# Side-chain swaps in a nanobody designed against integration host factor subunit alpha

The target was integration host factor subunit alpha.

Target sequence: MALTKAEMSEYLFDKLGLSKRDAKELVELFFEEIRRALENGEQVKLSGFGNFDLRDKNQRPGRNPKTGEDIPITARRVVTFRPGQKLKSRVENASPKDE

Starting nanobody, numbered sequentially along the chain: QVQLVESGGGLVQAGDSLRLACAASGITLRFYVVGWFRQAPGKEREYIARIDGLLATTYYADSVKGRYTISRDNAKNTAYLQMNSLKPEDTANYYCAAKNLLFALLGIEGPDYWGQGTQVTVSS

Modelled complex:
Amino acid sequence: MALTKAEMSEYLFDKLGLSKRDAKELVELFFEEIRRALENGEQVKLSGFGNFDLRDKNQRPGRNPKTGEDIPITARRVVTFRPGQKLKSRVENASPKDE
Amino acid sequence: QVQLVESGGGLVQAGDSLRLACAASGITLRFYVVGWFRQAPGKEREYIARIDGLLATTYYADSVKGRYTISRDNAKNTAYLQMNSLKPEDTANYYCAAKNLLFALLGIEGPDYWGQGTQVTVSS
Repeated sequence: MALTKAEMSEYLFDKLGLSKRDAKELVELFFEEIRRALENGEQVKLSGFGNFDLRDKNQRPGRNPKTGEDIPITARRVVTFRPGQKLKSRVENASPKDE
Repeated sequence: QVQLVESGGGLVQAGDSLRLACAASGITLRFYVVGWFRQAPGKEREYIARIDGLLATTYYADSVKGRYTISRDNAKNTAYLQMNSLKPEDTANYYCAAKNLLFALLGIEGPDYWGQGTQVTVSS
């Protein structure tokens, strides 16, 4: 099971008294603005939670180990998430349920 | 593309009123916190008023409290700043800015979008 955007929207509906339509749109817009910031090369810092960072990987030479053929490794931008200290502590301190 | 366009500035005398408007395109202001800032020559930018879109709550800096009123018209996608009892020290370039409501609630600092500003000059 996973927390979904639909479940987040239900929480906003319940907690803030928004219409379901407004709650859904607010959640969608939140993630869309994160996407746009990262597309523009900007870091996203979510205080008390963690940071989205960008890392550029440069093109570099490569070789097919079976054939010896040169196959370059393409440059790309990678998004990473670094959990903040509060988040890390809560996850590390959580106890698994007895099985 | 997102644009915020301020209007309504000008030259007035002390004691006068002005109403500034911040018209938005490319976003729906009701999902945003709209803030007004001002910057006088040689001074740092001052955050003076705020209205939270969906929550309809407001904030005012002490320097303008009781004299300024922020509001919005969702049908026009426009926020307003009513400025009464203007003083020469209110002379500044006034900017509107908008930040996504969830970013504001999560404490992500700084506005997301900025207008170009409108000049208000109050003569004594």

All structures and binding effects described here were predicted by computation, and none was measured.

## 1. F31Y

The first swap added a hydroxyl to Phe31 in the nanobody's CDR1 loop, whose ring rested against target Asp22, Glu25, Leu26 and Leu29. Set against the starting design, the F31Y variant was predicted to bind better.

Tyr31 kept those contacts and formed a hydrogen bond to target Asp22, while nanobody Leu54 gained contact with target Leu26. Tyrosine may have helped in this setting by offering a ring to the leucines and a donor to the neighboring acid. This variant became the parent, the design on which further swaps were made.

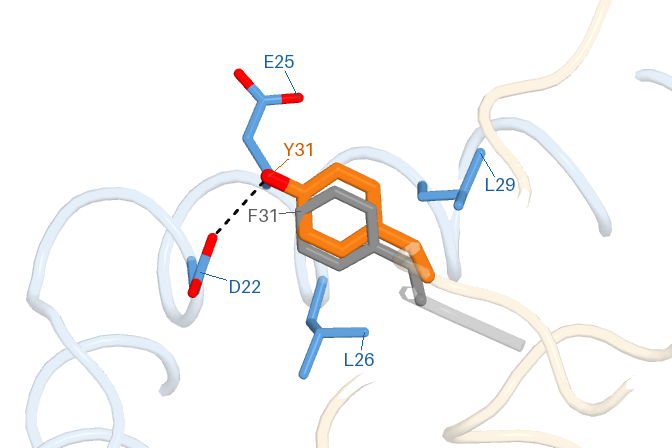
F31Y beside target Asp22, Glu25, Leu26 and Leu29, with the old side chain gray, the new one orange and target residues blue. Here and below, any dashes link polar atoms that lie close in one sampled model; the description keeps to bonds found in a majority of the models.

## 2. N100L

Leucine replaced Asn100, a residue of the nanobody's CDR3 loop that lay against target Glu33. Basically, N100L left predicted binding about where it was.

Leu100 touched target Leu29 and Phe30 as well as Glu33. However, nanobody Tyr32, Leu102 and Phe103 lost contact with target Leu29, Leu26 and Ile34, respectively, so the gains and losses may have canceled. The parent kept Asn100.

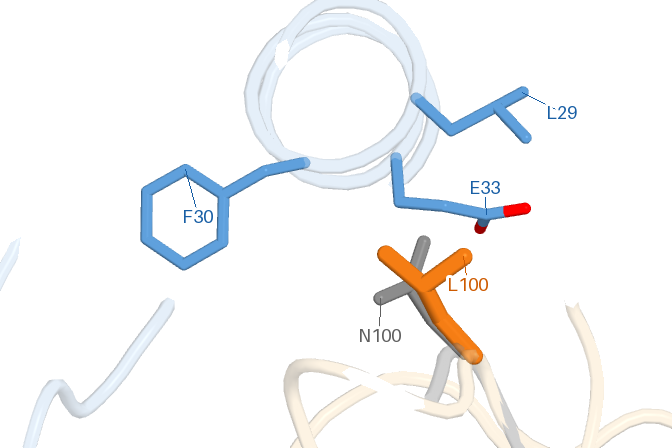
N100L with target Leu29, Phe30 and Glu33.

## 3. Y32L

Nanobody Tyr32, here changed to leucine, leaned on target Leu29 and Glu33 and hydrogen-bonded to the latter. The model's output for Y32L was impaired binding.

Leu32 only grazed those two residues, although nanobody Ile27 picked up contact with target Leu29. Leucine is shorter than tyrosine and has no hydroxyl, so the cost probably came from lost reach and the missing hydrogen bond. The swap was dropped.

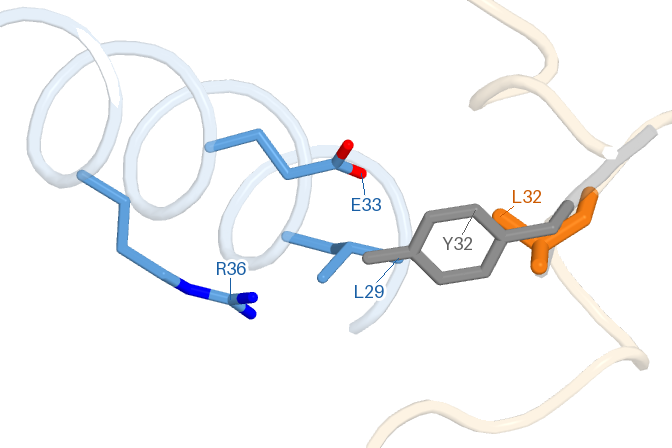
Y32L with target Leu29, Glu33 and Arg36.

## 4. I27Y, Y32S, N100H and Y113R

These nanobody positions clustered around target Glu33. Ile27 brushed it and target Arg36, Tyr32 hydrogen-bonded to it, Asn100 lay against it, and Tyr113 hydrogen-bonded to both Glu33 and Arg36. Compared with the parent, the variant's predicted binding was inferior.

Tyr27 touched target Glu33 and Arg113 formed a salt bridge with it, while His100 hydrogen-bonded to the backbone of target Leu26 and Phe30. Ser32, however, made no lasting contact. Losing Tyr32 may have outweighed the new interactions, though the four effects could not be separated. The parent stayed.

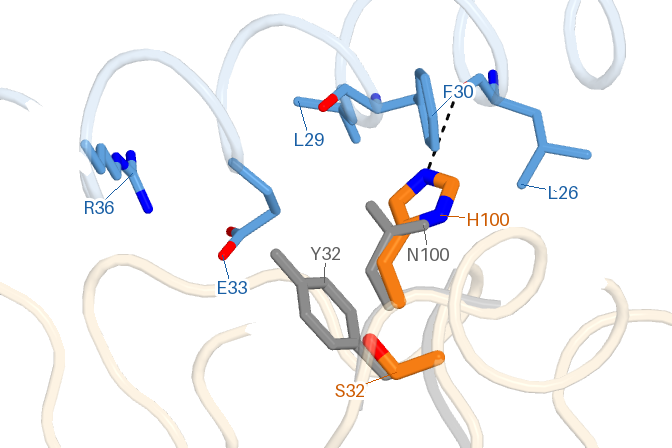
N100H and Y32S with target Leu26, Leu29, Phe30, Glu33 and Arg36.

## 5. L102Y

Tyrosine replaced nanobody Leu102, which sat on a hydrophobic patch formed by target Leu12, Leu26 and Phe30. In essence, L102Y pushed predicted binding downward.

Tyr102 kept those contacts and reached target Val27, and nanobody Asn100 gained a hydrogen bond to the backbone of target Leu29. Yet nanobody Tyr31 and Leu54 both came away from target Leu26. The larger, more polar side chain may have fitted only by disturbing nearby packing. Leu102 was retained.

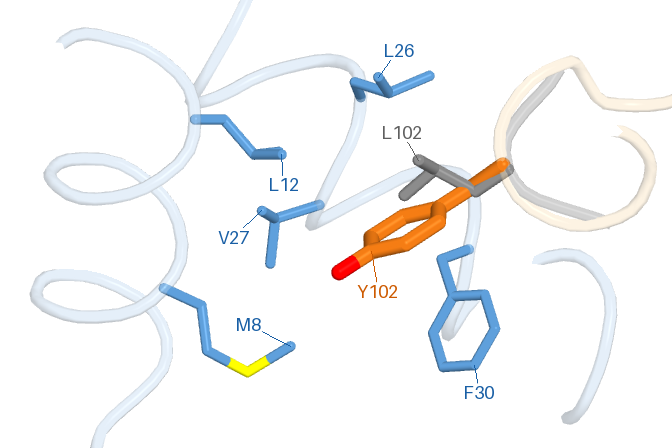
L102Y with target Met8, Leu12, Leu26, Val27 and Phe30.

## 6. Y32M

This variant put methionine in place of nanobody Tyr32, the ring that touched target Leu29 and hydrogen-bonded to target Glu33. For Y32M, the model returned weaker binding.

Like leucine before it, Met32 made only glancing contact with both residues. A flexible hydrophobic chain apparently could not stand in for a ring tipped with a hydroxyl, and the parent kept its tyrosine.

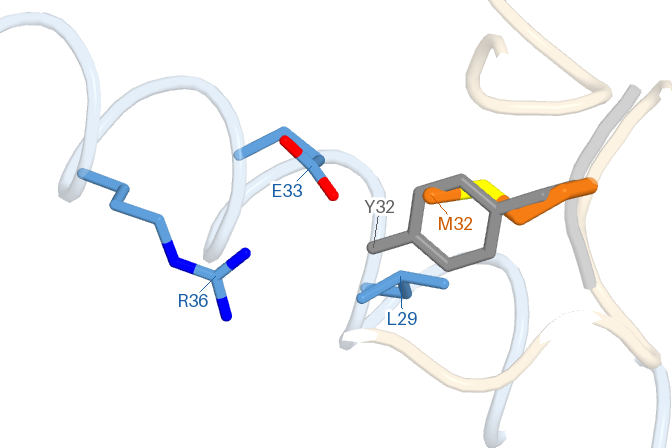
Y32M with target Leu29, Glu33 and Arg36.

## 7. Y31F, L54P, A56P and D112E

In the parent, Tyr31 hydrogen-bonded to target Asp22, and Leu54 in CDR2 lay against target Leu18, Asp22 and Leu26. Nanobody Ala56 and Asp112 had no consistent target contact. Set against the parent, the variant was predicted to bind far worse.

No reliable bound arrangement emerged, so there were no new contacts to interpret. Two prolines could have distorted CDR2 while also removing the Leu54 packing, but no single swap could be blamed. The variant was discarded.

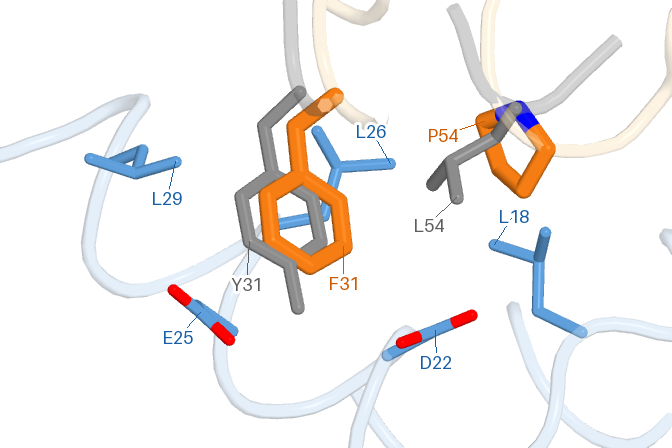
Y31F and L54P with target Leu18, Asp22, Glu25, Leu26 and Leu29.

## 8. G26N, I27A, R30G and Y32G

All four swaps fell in the nanobody's CDR1. The Gly26 backbone hydrogen-bonded to target Arg36, Ile27 skimmed target Glu33 and Arg36, Arg30 formed a salt bridge with target Asp22, and Tyr32 engaged target Leu29 and Glu33. Basically, the set drove predicted binding sharply downward.

The nanobody could not be placed on the target with confidence. The new glycines removed partners for two target acids and may also have loosened the loop. None of these swaps was kept.

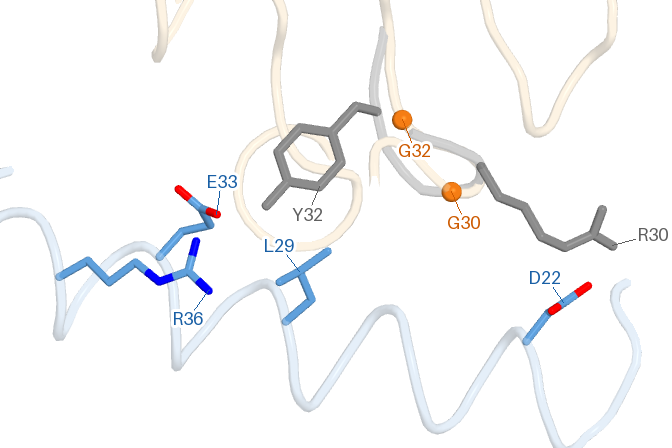
Y32G and R30G, laid onto the parent's pose, with target Asp22, Leu29, Glu33 and Arg36.

## 9. Y31G

Glycine replaced nanobody Tyr31, which spanned target Asp22, Glu25, Leu26 and Leu29. The model's output for Y31G was severely impaired binding.

The variant had no trustworthy docked position. Because this was the only swap, it suggested that the ring at position 31 anchored the nanobody to the target helix, although glycine's flexibility could have added to the damage. Tyr31 stayed.

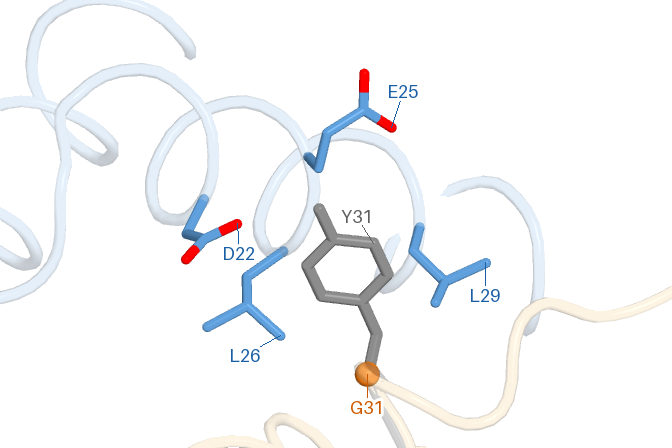
Y31G, laid onto the parent's pose, with target Asp22, Glu25, Leu26 and Leu29.

## 10. A56P, N100L, D112T and Y113H

Nanobody Ala56 and Asp112 had no stable target partners, Asn100 touched target Glu33, and Tyr113 hydrogen-bonded to target Glu33 and Arg36. Weighed against the parent, the variant showed superior predicted binding.

Leu100 spread across target Leu29, Phe30 and Glu33. His113 kept a hydrogen bond to target Glu33 but not to Arg36, which now met Val2 of the nanobody framework. Pro56 and Thr112 made no steady contacts, and nanobody Tyr32, Leu101 and Phe103 lost their packing against target Leu29, Leu26 and Ile34, respectively.

Since N100L alone had changed little, the gain presumably depended on the other swaps or on the combination. All four joined F31Y in the new parent.

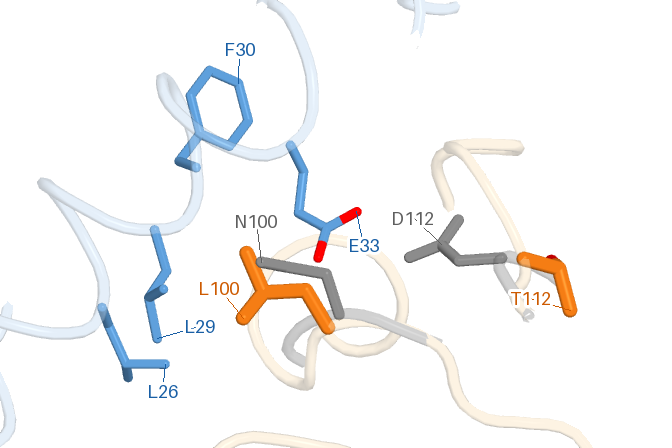
N100L and D112T with target Leu26, Leu29, Phe30 and Glu33.

## 11. Y32L, L101F, L105A and I108S

Nanobody Tyr32 hydrogen-bonded to target Glu33, while Leu101 and Leu105 lightly touched target Leu26 and Leu16, respectively. Nanobody Ile108 rested on Leu46 in a target strand. In short, these swaps sent predicted binding steeply downward.

The prediction gave no dependable complex. Y32L had already been harmful alone, and shrinking two hydrophobic CDR3 side chains may have compounded the loss. The parent was unchanged.

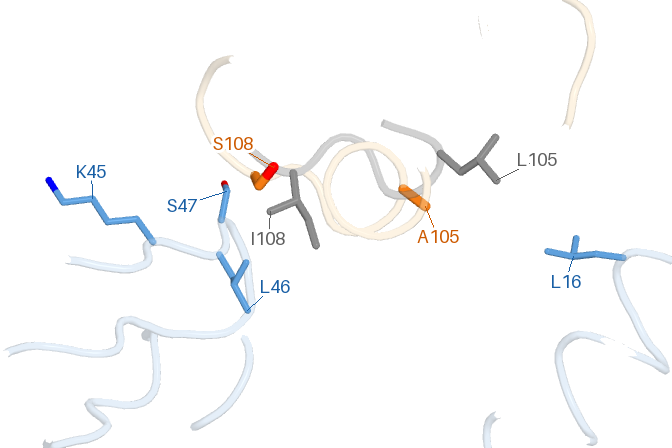
I108S and L105A with target Leu16, Lys45, Leu46 and Ser47.

## 12. L54F, L100R, L105Y and E109S

Nanobody Leu54 covered target Leu18, Asp22 and Leu26, and Leu100 covered target Leu29, Phe30 and Glu33. Nanobody Leu105 and Glu109 just reached target Leu16 and Lys45, respectively. For this combination, the model returned much weaker binding.

The bound position was again uncertain. Arg100 might have paired with target Glu33, but it would also have brought a charge to a largely hydrophobic spot, and the new rings may have caused crowding. These possibilities could not be told apart, and the variant was dropped.

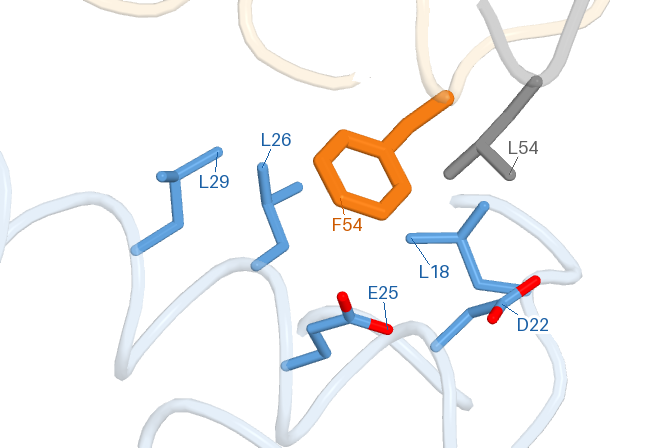
L54F with target Leu18, Asp22, Glu25, Leu26 and Leu29.

## 13. R30Y, L102I, F103I and H113E

In the parent, Arg30 formed a salt bridge with target Asp22, and His113 hydrogen-bonded to target Glu33. Nanobody Leu102 touched target Leu12, Leu26 and Phe30, while Phe103 touched target Phe30 and Glu33. Set against the parent, this variant's computed binding was far inferior.

Tyr30 traded the salt bridge for a hydrogen bond, Ile102 held only target Phe30, and Ile103 kept both partners. Glu113 lost steady contact, plausibly repelled by target Glu33. Nanobody Tyr32 and Leu100 also stopped packing against that acid, and Val2 left target Arg36.

New contacts from nanobody Leu101 to target Leu26 and from Leu106 to target Phe30 evidently did not compensate. The swaps, whose individual costs were unknown, were not carried forward.

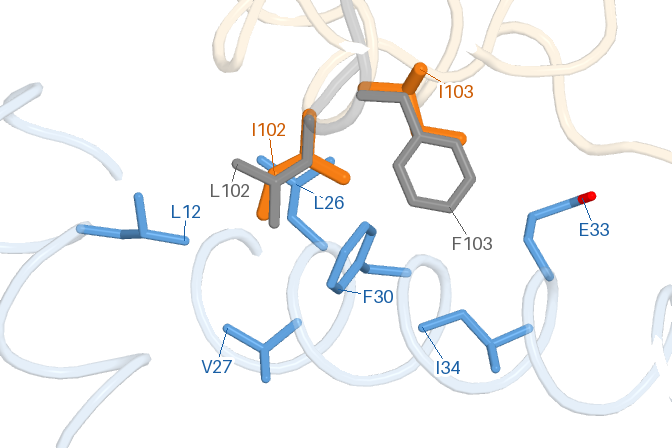
L102I and F103I with target Leu12, Leu26, Val27, Phe30, Glu33 and Ile34.

## 14. R30G, L54W, L100T and F103Y

Nanobody Arg30 and Leu54 met the target around Asp22, while Leu100 and Phe103 both pressed on target Phe30 and Glu33. Basically, the four swaps pushed predicted binding far downward.

No convincing binding geometry was found. Removal of the salt bridge, tryptophan's bulk and added polarity near target Phe30 were all possible causes. The parent remained in place.

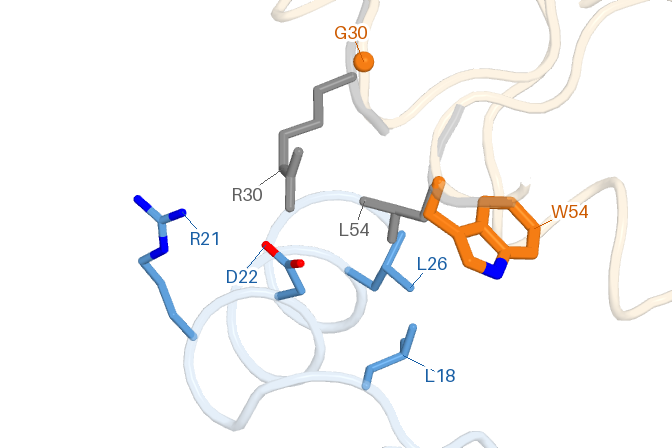
L54W and R30G, laid onto the parent's pose, with target Leu18, Arg21, Asp22 and Leu26.

## 15. P111L

Leucine replaced Pro111 in the nanobody's CDR3, which lay against Ala37 in a target helix. The model's output for P111L was improved binding.

Leu111 rested instead on Val44 in a target strand. The longer hydrophobic side chain probably reached nonpolar surface that proline could not, and releasing proline's backbone constraint may also have helped. This variant became the parent.

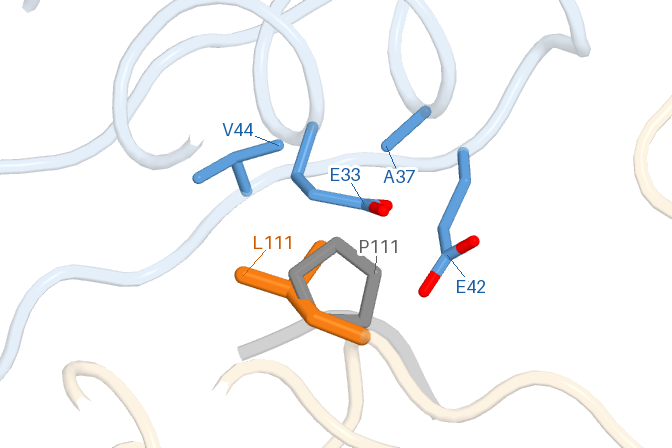
P111L with target Glu33, Ala37, Glu42 and Val44.

## 16. T112A

Nanobody Thr112, which had no persistent target contact, was trimmed to alanine. Compared with the parent, T112A was essentially indistinguishable in predicted binding.

Ala112 likewise found no partner. Nanobody Leu101 and Phe103 regained packing against target Leu26 and Ile34, respectively, without evident benefit. The side chain at position 112 seemed to contribute little directly, and the parent kept threonine.

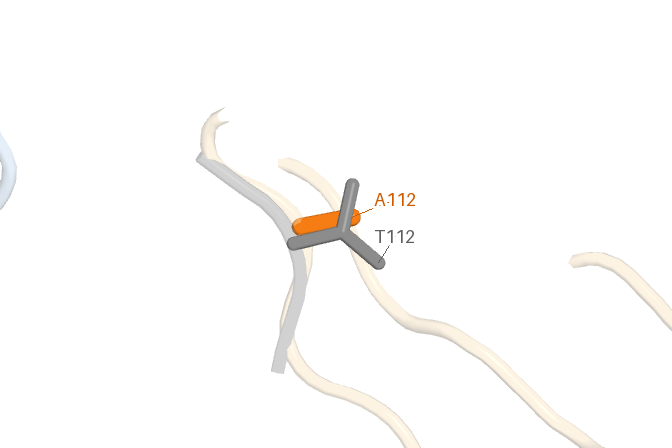
T112A, with no target residue near enough to be drawn.

## 17. Y31F

This swap removed the hydroxyl through which nanobody Tyr31 hydrogen-bonded to target Asp22. In effect, Y31F moved predicted binding neither up nor down.

Phe31 still covered target Asp22, Glu25, Leu26 and Leu29, while nanobody Leu101 and Leu105 settled against target Leu26 and Leu16, respectively. Taken with variants 1 and 9, this suggested that the ring did most of the work and that the hydroxyl's value depended on the rest of the design. The parent retained Tyr31.

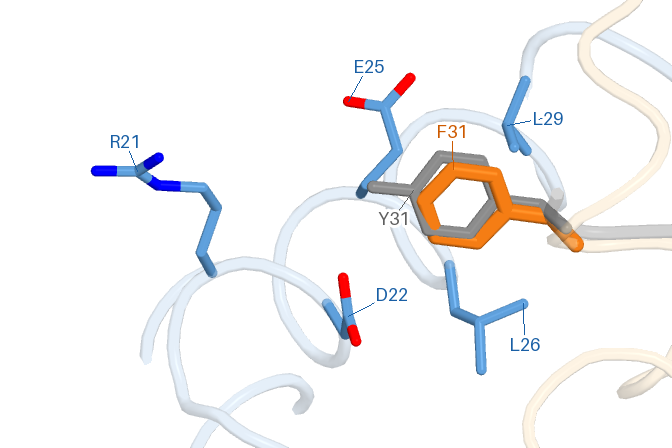
Y31F with target Arg21, Asp22, Glu25, Leu26 and Leu29.

## 18. L54R

Arginine replaced nanobody Leu54, which touched target Leu18, Asp22 and Leu26. For L54R, the model returned greatly impaired binding.

Arg54 kept only target Leu18 and formed no salt bridge with the nearby Asp22. The site probably needed a hydrophobic side chain to span the two target leucines, a role poorly suited to a long, charged one. The swap was rejected.

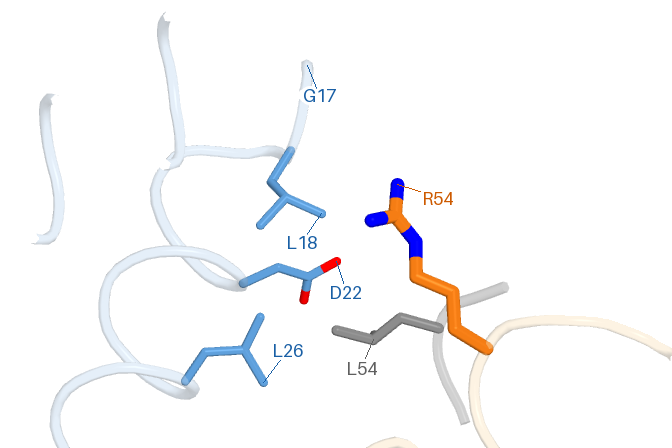
L54R with target Gly17, Leu18, Asp22 and Leu26.

## The resulting design and the target's preferences

The best design overall was variant 15, carrying F31Y, A56P, N100L, P111L, D112T and Y113H. It was predicted to bind far better than the starting nanobody, with moderate confidence in the modelled interface.

Final sequence: QVQLVESGGGLVQAGDSLRLACAASGITLRYYVVGWFRQAPGKEREYIARIDGLLPTTYYADSVKGRYTISRDNAKNTAYLQMNSLKPEDTANYYCAAKLLLFALLGIEGLTHWGQGTQVTVSS

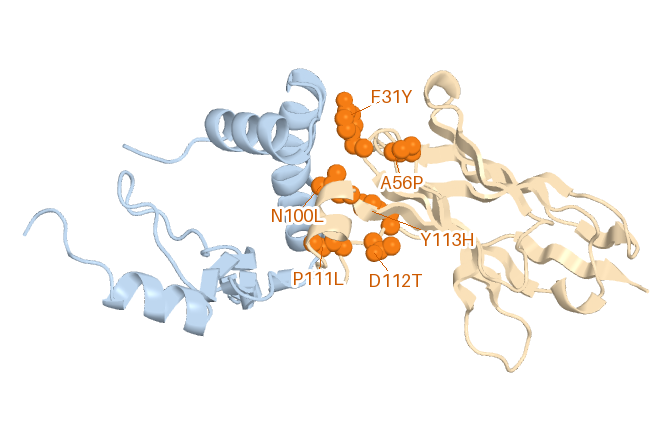
The whole final complex, with the target pale blue, the nanobody pale orange and side chains that differ from the start as orange spheres.

The predictions favored hydrophobic cover for the target's helical face around Leu26, Leu29 and Phe30. On the nanobody, single swaps supported an aromatic ring at position 31 and leucines at 54 and 102. Leu100 and Phe103 completed this cover, though neither was shown to help on its own. Nanobody Ile108 and Leu111 extended it to target Leu46 and Val44, with direct evidence of a benefit only for Leu111.

The favored designs also gave polar partners to the acids flanking that face. Target Asp22 paired with nanobody Arg30 and with the Tyr31 hydroxyl, which was dispensable in the final design. Target Glu33 hydrogen-bonded to nanobody Tyr32 and His113, and neither leucine nor methionine could replace that tyrosine.

The predictions argued against removing the rings at nanobody positions 31 and 32, or placing arginine at 54 or tyrosine at 102. More tentatively, because the evidence came from combined swaps, they disfavored losing Arg30, putting an acid opposite target Glu33, and introducing arginine or small polar residues at the hydrophobic contacts of CDR3.